# Fitting a nanobody to a Ryr domain

How does a small binder hold a surface that mixes grease with charge? On this Ryr domain-containing protein from Micromonospora, helices and a short strand placed hydrophobic side chains close to acids and bases. A nanobody had to cover the former without stranding the latter away from water.

The target: MWQPQPIDTSGIELPQSVRDERETLSRQAHDIWAAKRLADGWRHGETRDDEKKTHPNLVAYEELDDDDKSYDRELIDGTIRLLIKLGFRIERDRD

The starting nanobody: EVQLAESGGGLVEPGGSLRLSCAASGRVDSIFLIGWGRQAPGKQRELVATILLGILGFYVDSVKGRFTISRDNAKNTVYLQMNSLKPEDTAVYYCNAIDKEDVFTGEGSWGQGTQVTVSS

The two are predicted to dock like this:
């Protein structure tokens, strides 16, 4: 039986430049998702409805509740930790 | 779905500079990471620089401080400014674009490549 096995990034510390930009990156990720949904004919609605193409999160990032913002924040954090584990450094890191 | 066209490669002496360009077209609104990999003769392709959401750049140690990645959002174009070039930078440079569903699979779109040769 298949089981998910995500790469362990728990020991990777995020640099200060990431911490400073976390909300900007999370908002960008949300806005890209929302722009794609709107372009595909989706609109805001109180509930998700795939037939009517409504979604409650088609609002400004600042209007999302904390659980929905946490999804974007975790995606950003996980991606950056993975890149660091793979040997990448951010533009502001020093040797 | 995403088409990538590289340009800007060439022959340059050690210590010289080149600027690579990658024009993206097609479904560009879903791009999460876009950047550059390279493949030297007899070696595996390696990623060297990438930019997250057009905002935060990442580099491998061998190019950090010498290469700068940037994105022109209006033109969906990513640039790699390559300074202080060394013979070990000789490779075919490929543009790579990854959407967020592919970030953990390692797949994505690759361009056709542009040759960079650094020699005396």
């Amino acid at each position: 039986m298949w089981q998910p096995q995500p790469i362990d990034t728990s020991g990777i510390e995020l640099p200060q430049s990431v911490r400073d930009e976390r909300e900007t990156l999370s908002r960008q990720a949300h806005d890209i998702w929302a722009a794609k949904r709107l372009a595909d004919g989706w609109r805001h609605g109180e509930t998700r409805d795939d037939e009517k193409k409504t979604h409650p999160n088609l609002v400004a990032y600042e209007e999302l509740d904390d659980d929905d913002k946490s999804y974007d924040r975790e995606l950003i954090d996980g991606t950056i930790r993975l890149l660091i584990k793979l040997g990448f450094r951010i533009e502001r890191d020093r040797d | 779905e995403v088409q990538l066209a590289e340009s800007g490669g060439g022959l340059v002496e050690p210590g010289g500079s080149l600027r690579l360009s990658c024009a993206a077209s097609g479904r560009v609104d879903s791009i999460f990471l876009i950047g550059w990999g390279r493949q030297a003769p007899g070696k595996q392709r390696e990623l060297v620089a990438t930019i997250l959401l057009g905002i935060l750049g990442f580099y491998v140690d061998s190019v950090k401080g010498r290469f700068t990645i940037s994105r022109d959002n209006a033109k969906n174009t990513v640039y790699l400014q390559m300074n202080s070039l060394k013979p070990e930078d000789t490779a075919v440079y490929y543009c790579n674009a990854i959407d967020k569903e592919d970030v953990f699979t390692g797949e994505g779109s690759w361009g056709q490549g542009t040759q960079v040769t650094v020699s005396s």

All structures were computer models, and binding effects were predicted from them rather than measured. Numbering is sequential along each chain, not by antibody convention. Substituted residues always belong to the binder, and the partners they touched to the target.

## 1. L52N+L53A

In CDR2, Leu52 rested against Ile80, and Leu53 against Leu25, Gln28 and Ala29. When introduced, L52N+L53A severely impaired predicted binding. No reliable pose emerged; polar asparagine and short alanine probably covered these helices poorly.

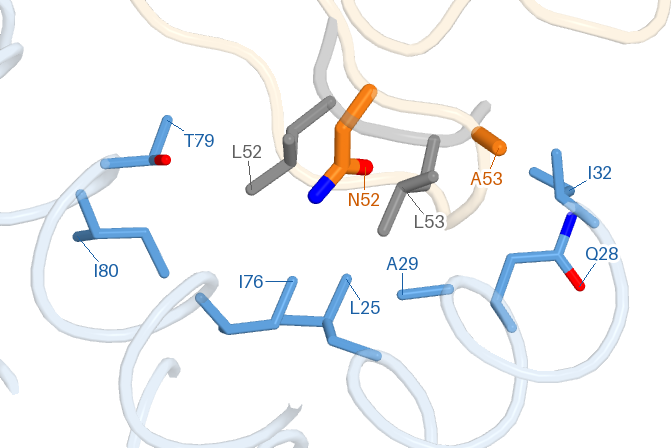
L52N+L53A overlaid on the earlier pose near target Leu25 and Ile80, with old side chains gray, new ones orange and target residues blue. The close-ups each come from a single predicted structure, whose polar contacts are dashed; a bond that most other predictions lack is treated as absent in the text.

## 2. L53T+L56K

This mutant changed Leu53 again, along with Leu56, which touched Ile90. The pair bears examining because it sharply weakened predicted binding. Its placement was uncertain, but trading two leucines for polar residues plausibly sacrificed hydrophobic burial.

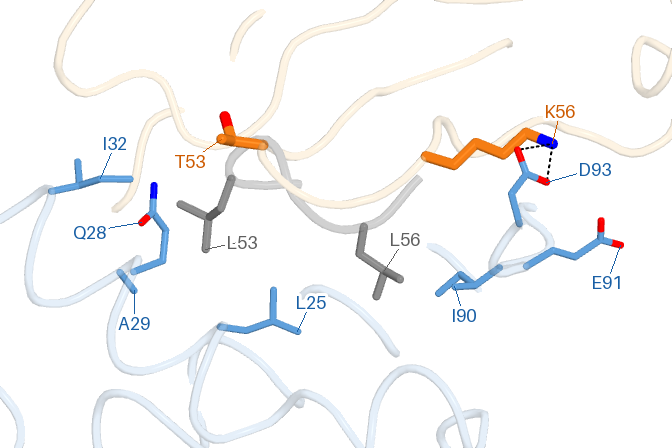
L53T+L56K near target Leu25 and Ile90.

## 3. D29F+G57S

Asp29 in CDR1 only grazed Ile32 and Lys36, while Gly57 made a backbone hydrogen bond with Glu91. With D29F+G57S in place, the binder was predicted to outbind the starting design, and became the current lead.

Phe29 lay against Ala35, Lys36 and Ala39, and Ser57 kept the backbone bond. The binder's Asp99 also gained a salt bridge to target Lys36. Broader helix coverage may have helped, though neither substitution was tested alone.

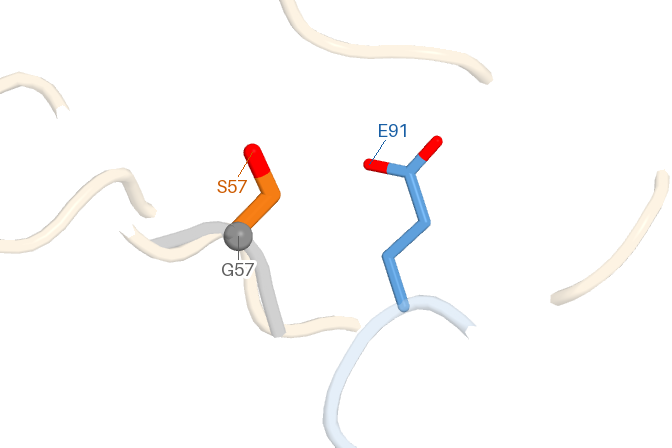
G57S beside target Glu91.

## 4. L53E+K100R

Leu53 now also reached Ile32. Lys100 in CDR3 touched Trp33 and Leu75 and formed a salt bridge with Asp72. The binder was altered by L53E+K100R, and its predicted grip loosened.

Arg100 preserved those contacts, and both new residues hydrogen-bonded to Ala29's backbone. However, Glu53 lost Ile32, and two binder phenylalanines each lost a hydrophobic contact. Placing a carboxylate beside Leu25 was probably costly.

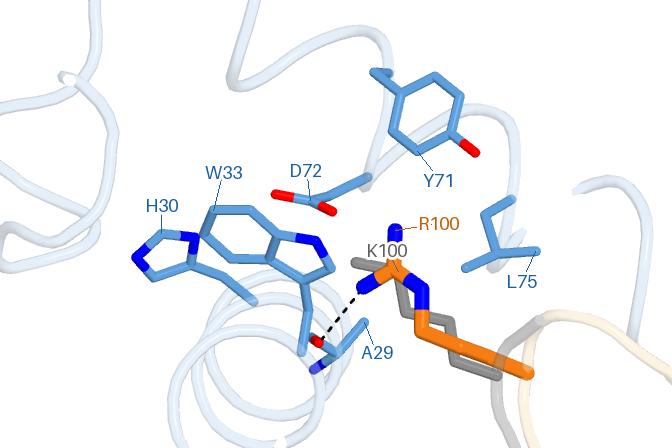
K100R near target Trp33, Asp72 and Leu75.

## 5. F58Y+F104L

Phe58 in CDR2 nestled among Ile80, Leu83, Phe88 and Ile90; Phe104 in CDR3 covered Leu75, Gly78, Thr79 and Leu82. In the F58Y+F104L mutant, predicted recognition was far poorer than in the current lead. No dependable pose resulted. A buried hydroxyl or the missing ring could have been responsible.

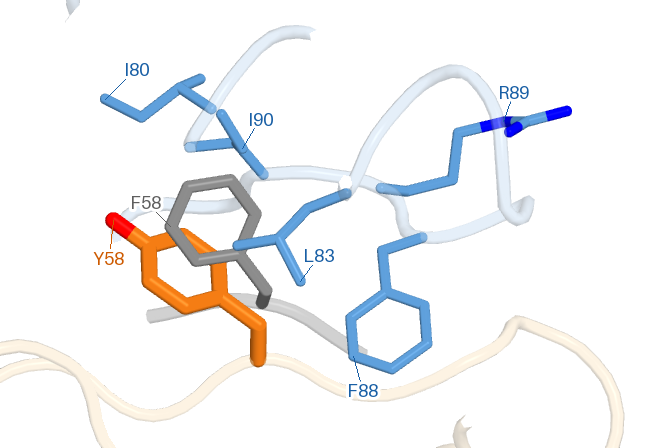
F58Y among target Ile80, Leu83, Phe88 and Ile90.

## 6. I55R+L56F

Ile55 and Leu56 both leaned on Leu25. Introducing I55R+L56F improved predicted binding, making this the current lead.

Arg55 kept Leu25 and added a salt bridge to Glu21 and a backbone hydrogen bond with Asp93, despite approaching the like-charged Arg92. Phe56 spread across Ser17, Val18, Glu21, Leu25, Ile90 and Arg92. Together they apparently supplied a countercharge and a flat surface spanning helix and strand.

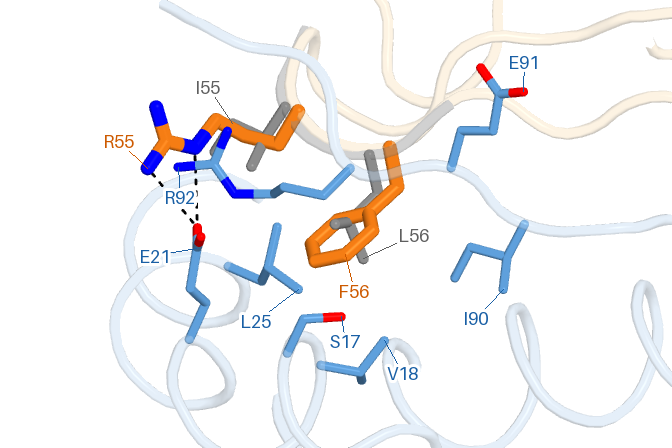
I55R+L56F near target Glu21, Leu25 and Ile90.

## 7. F58W+D99P

Phe58 occupied its hydrophobic pocket, and Asp99 in CDR3 paired with Lys36. F58W+D99P merits attention because it greatly impaired predicted binding. The pose was unresolved. Tryptophan may have crowded the pocket, while proline removed a charge and could have distorted the loop.

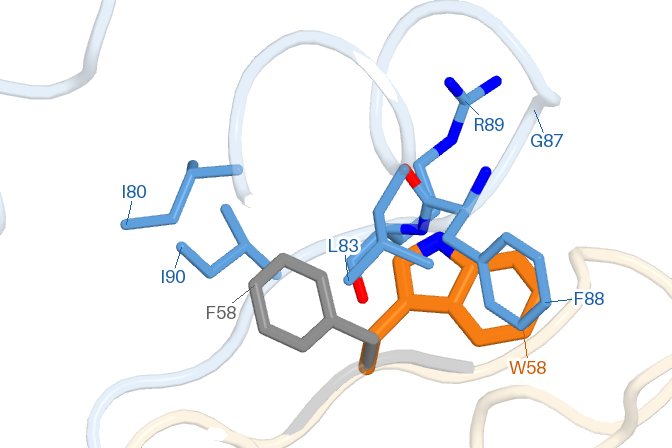
F58W overlaid on the earlier pose near target Leu83 and Phe88.

## 8. T50V+Y59E

Thr50 just brushed Leu83. Tyr59 made a backbone hydrogen bond with Arg89 and lay against Glu91. With T50V+Y59E, the modelled binder appeared to underperform the current lead.

Val50 gained contact with Leu83, and Glu59 kept the backbone bond but lost Glu91. Salt bridges from binder Asp61 and Lys64 to target Arg89 and Glu91 disappeared, suggesting that the added acid upset this charge network.

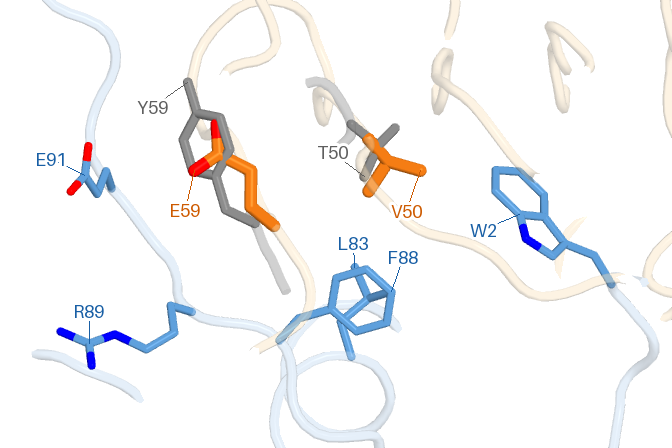
T50V+Y59E near target Leu83, Arg89 and Glu91.

## 9. I31K+F56E

Ile31 scarcely met the target's Ile32, whereas Phe56 spanned helix and strand. The binder was altered by I31K+F56E, and its predicted hold slackened greatly. No convincing pose emerged. Glutamate would have removed the ring and brought negative charge close to Glu21.

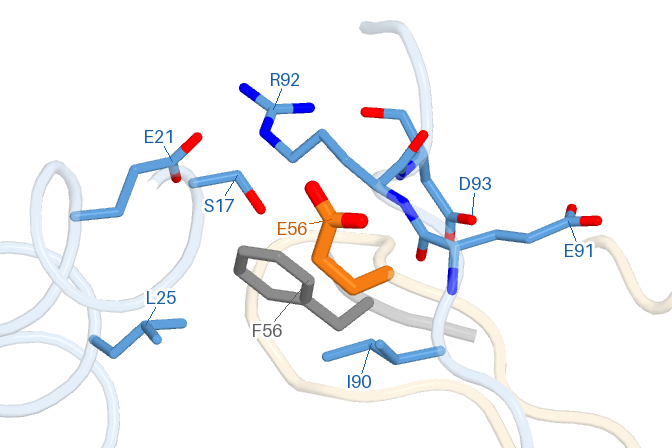
F56E overlaid on the earlier pose near target Glu21 and Ile90.

## 10. F58L+D99A

This mutant revisited pocket-filling Phe58 and Asp99, the partner of Lys36. Its predicted recognition was much poorer than the current lead's. Leu58 retained Leu83, Phe88 and Ile90 but no longer reached Ile80, and Ala99 made no lasting contact. Either the thinner packing or the lost salt bridge could have mattered.

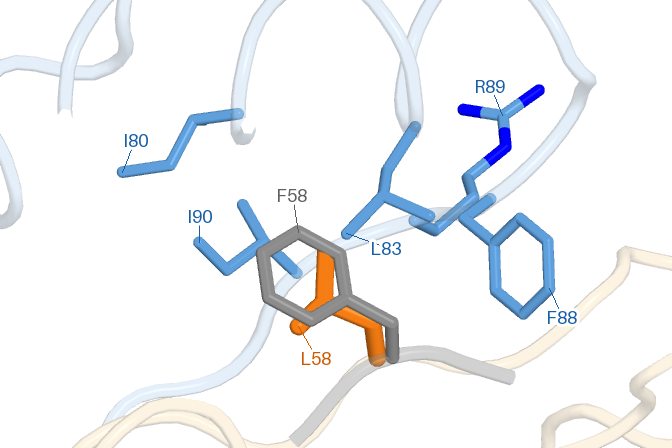
F58L near target Ile80, Leu83, Phe88 and Ile90.

## 11. L33G+F56S

Leu33 in CDR1 sat at the fringe of Thr79 and Leu83, while Phe56 covered Val18, Leu25 and Ile90. Once introduced, L33G+F56S badly impaired predicted binding, leaving no trustworthy pose. Serine was probably too small to replace the ring, and glycine may have made CDR1 floppier.

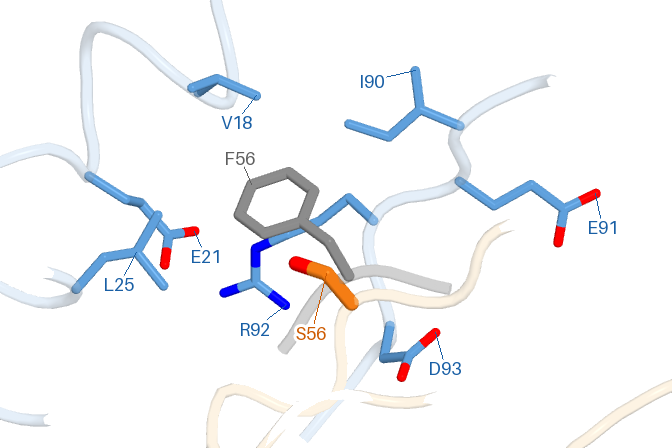
F56S overlaid on the earlier pose near target Val18, Leu25 and Ile90.

## 12. L52R+F104M

Leu52 touched Ile80, and Phe104 lay over Leu75, Gly78 and Leu82. L52R+F104M is instructive because it steeply reduced predicted binding. The mutant could not be placed reliably. Arginine presumably suited Ile80 poorly, and flexible methionine may have been an inadequate substitute for a flat ring.

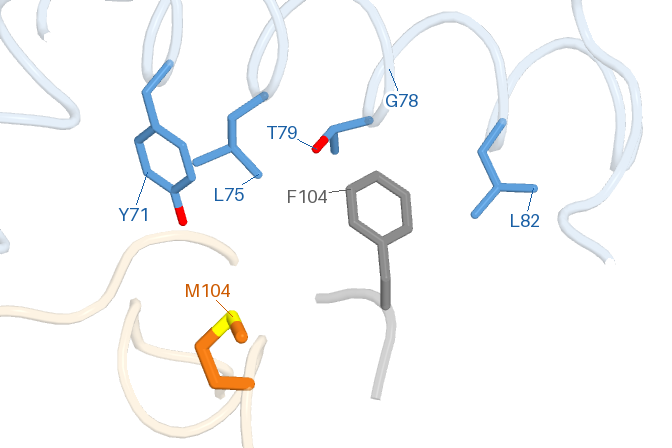
F104M overlaid on the earlier pose near target Leu75 and Leu82.

## 13. F29S+L33I

Phe29 covered Ala35, Lys36 and Ala39; Leu33 hardly reached Thr79 and Leu83. With F29S+L33I, the binder was predicted to fall far behind the current lead. Its pose was uncertain. Losing the ring was one plausible cause, though branched isoleucine might also have reshaped CDR1.

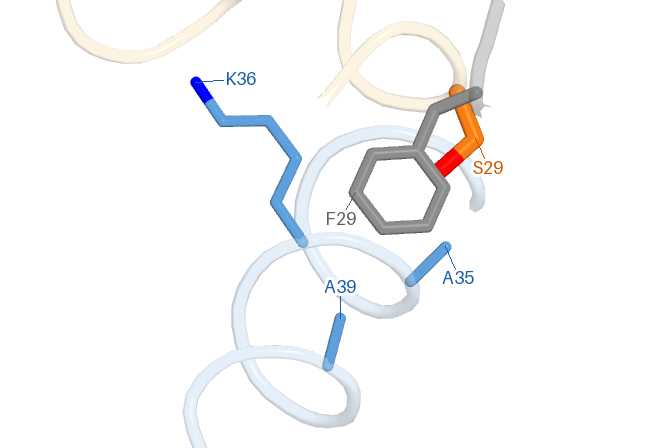
F29S overlaid on the earlier pose near target Ala35, Lys36 and Ala39.

## 14. S30T+F56Y

Ser30 skimmed Ile32, and Phe56 sat beside Ser17, Val18 and Glu21. The binder was altered by S30T+F56Y, and its predicted grip tightened. This became the current lead.

Thr30 remained peripheral. Tyr56 kept most of the ring's packing and hydrogen-bonded to the backbones of Ser17 and Val18 and the side chains of Ser17 and Glu21. Its hydroxyl seemed well accommodated, although the gain belonged to the pair.

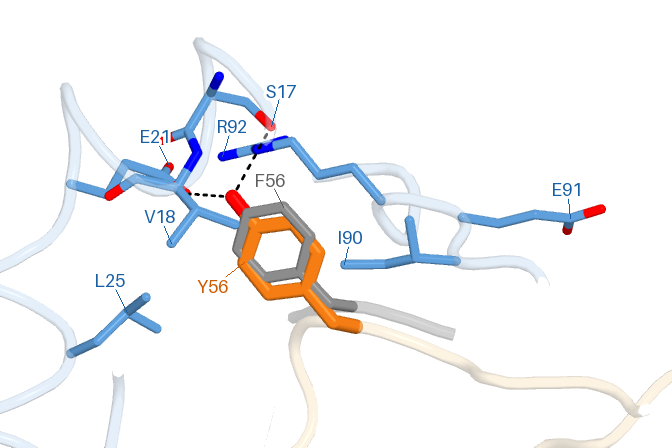
F56Y near target Ser17, Val18 and Glu21.

## 15. Y56F+K100Y

Tyr56 held those hydrogen bonds, while Lys100 touched Ala29, Trp33 and Leu75 and paired with Asp72. In the Y56F+K100Y mutant, predicted recognition roughly equalled that of the current lead, which was retained.

Phe56 lost the hydrogen bonds. Tyr100 gave up the salt bridge but lay against Ile32, Trp33 and Leu75, and binder Arg27 paired with target Asp40. Either the new contacts compensated, or the lost bonds contributed little.

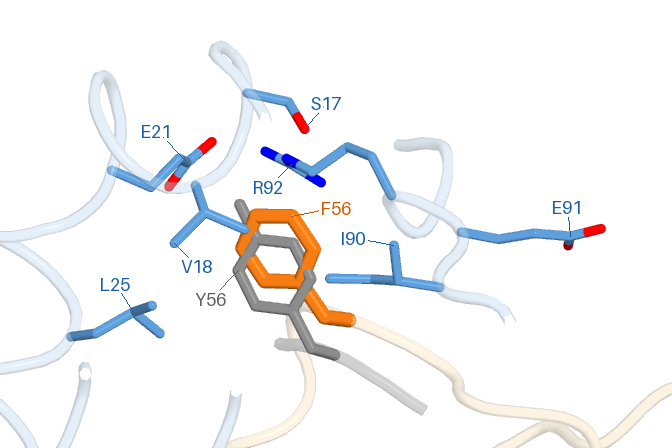
Y56F near target Ser17, Val18 and Glu21.

## 16. F58G+Y59F

Phe58 filled its pocket, and Tyr59 adjoined Arg89 and Glu91. When introduced, F58G+Y59F impaired predicted binding.

Gly58 left the pocket largely empty, and Phe59 kept the backbone bond but lost Glu91. Binder Thr50 picked up target Leu83 and Phe88, perhaps cushioning the loss. The drop was smaller than with the other Phe58 mutants, hinting that their accompanying substitutions also did harm.

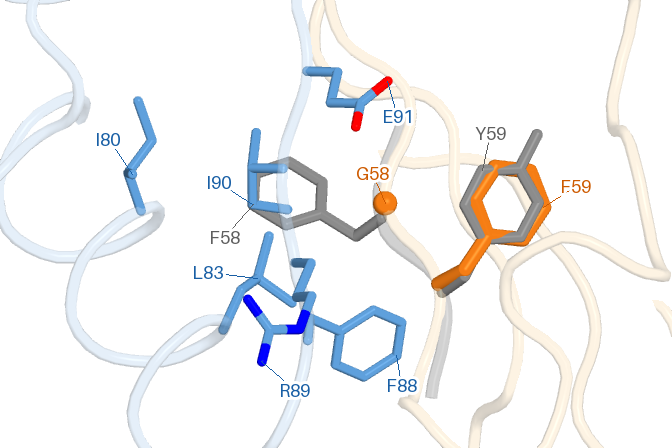
F58G+Y59F near target Phe88, Arg89 and Glu91.

## 17. L52W+K100L

Leu52 met Ile80, and Lys100 reached past Trp33 to Asp72. L52W+K100L deserves a look because it drastically weakened predicted binding, with no settled pose. Since an earlier mutant had tolerated losing the lysine, crowding by tryptophan seemed the likelier cause.

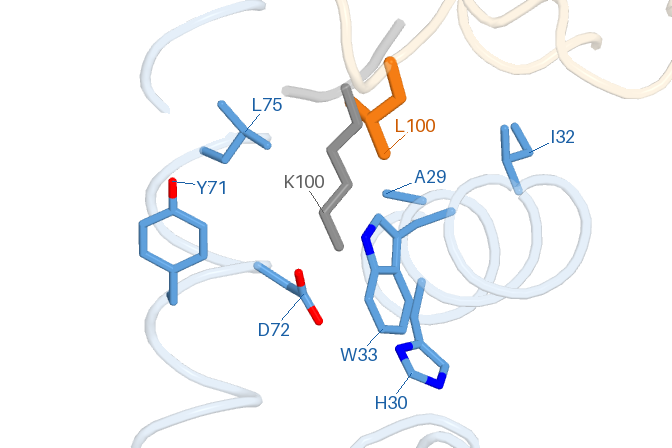
K100L near target Trp33, Asp72 and Leu75.

## 18. F32Y+L52Y

The binder's Phe32 sat among Ala29, Ile32, Leu75, Ile76 and Thr79, with Leu52 against Ile80. With F32Y+L52Y, the binder was predicted to trail the current lead by a wide margin. No credible pose emerged; this largely nonpolar surface probably had little room for extra bulk or hydroxyls.

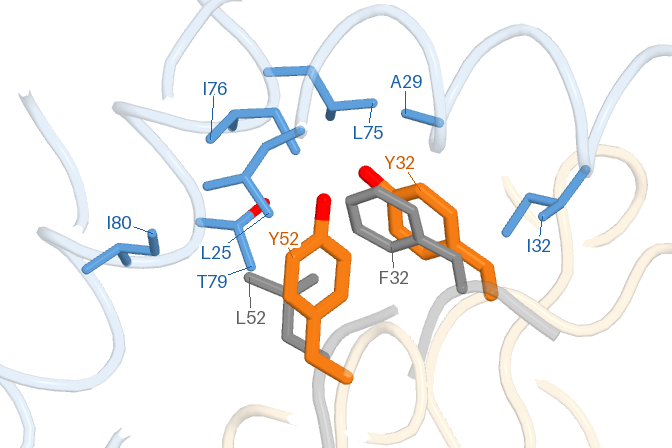
F32Y+L52Y overlaid on the earlier pose near target Leu75, Ile76 and Ile80.

## What the predictions favored

The best design was mutant 14, carrying D29F+S30T+I55R+L56Y+G57S. Its interface was confidently modelled, and its predicted binding far exceeded that of the starting nanobody.

Its sequence: EVQLAESGGGLVEPGGSLRLSCAASGRVFTIFLIGWGRQAPGKQRELVATILLGRYSFYVDSVKGRFTISRDNAKNTVYLQMNSLKPEDTAVYYCNAIDKEDVFTGEGSWGQGTQVTVSS

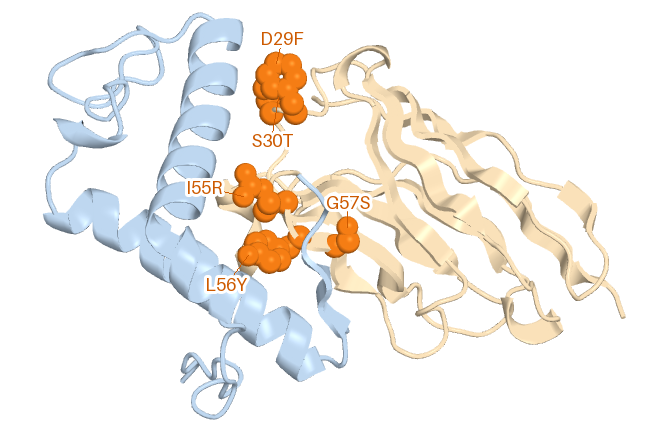
The final complex, with the target pale blue, the binder pale orange and side chains differing from the start as orange spheres.

The predictions favored a closely fitted hydrophobic core: binder Phe32, Leu52, Leu53 and Phe104 against the target's helices, and Phe58 in the pocket beside target Phe88. The leading designs also carried a ring at binder position 29, and phenylalanine or tyrosine at 56.

Around this core, they favored backbone hydrogen bonds from binder positions 57 and 59 to the target's strand, and complementary charges. Binder Arg55, Asp61, Lys64 and Asp99 paired with target Glu21, Arg89, Glu91 and Lys36, respectively. Binder position 100 accepted lysine or, in one mutant, tyrosine.

They disfavored adding polarity to the core or resizing its side chains, placing small or charged residues at 56 or an acid at 59, and removing Asp99. Because substitutions always came in pairs, each single-position preference remained an inference.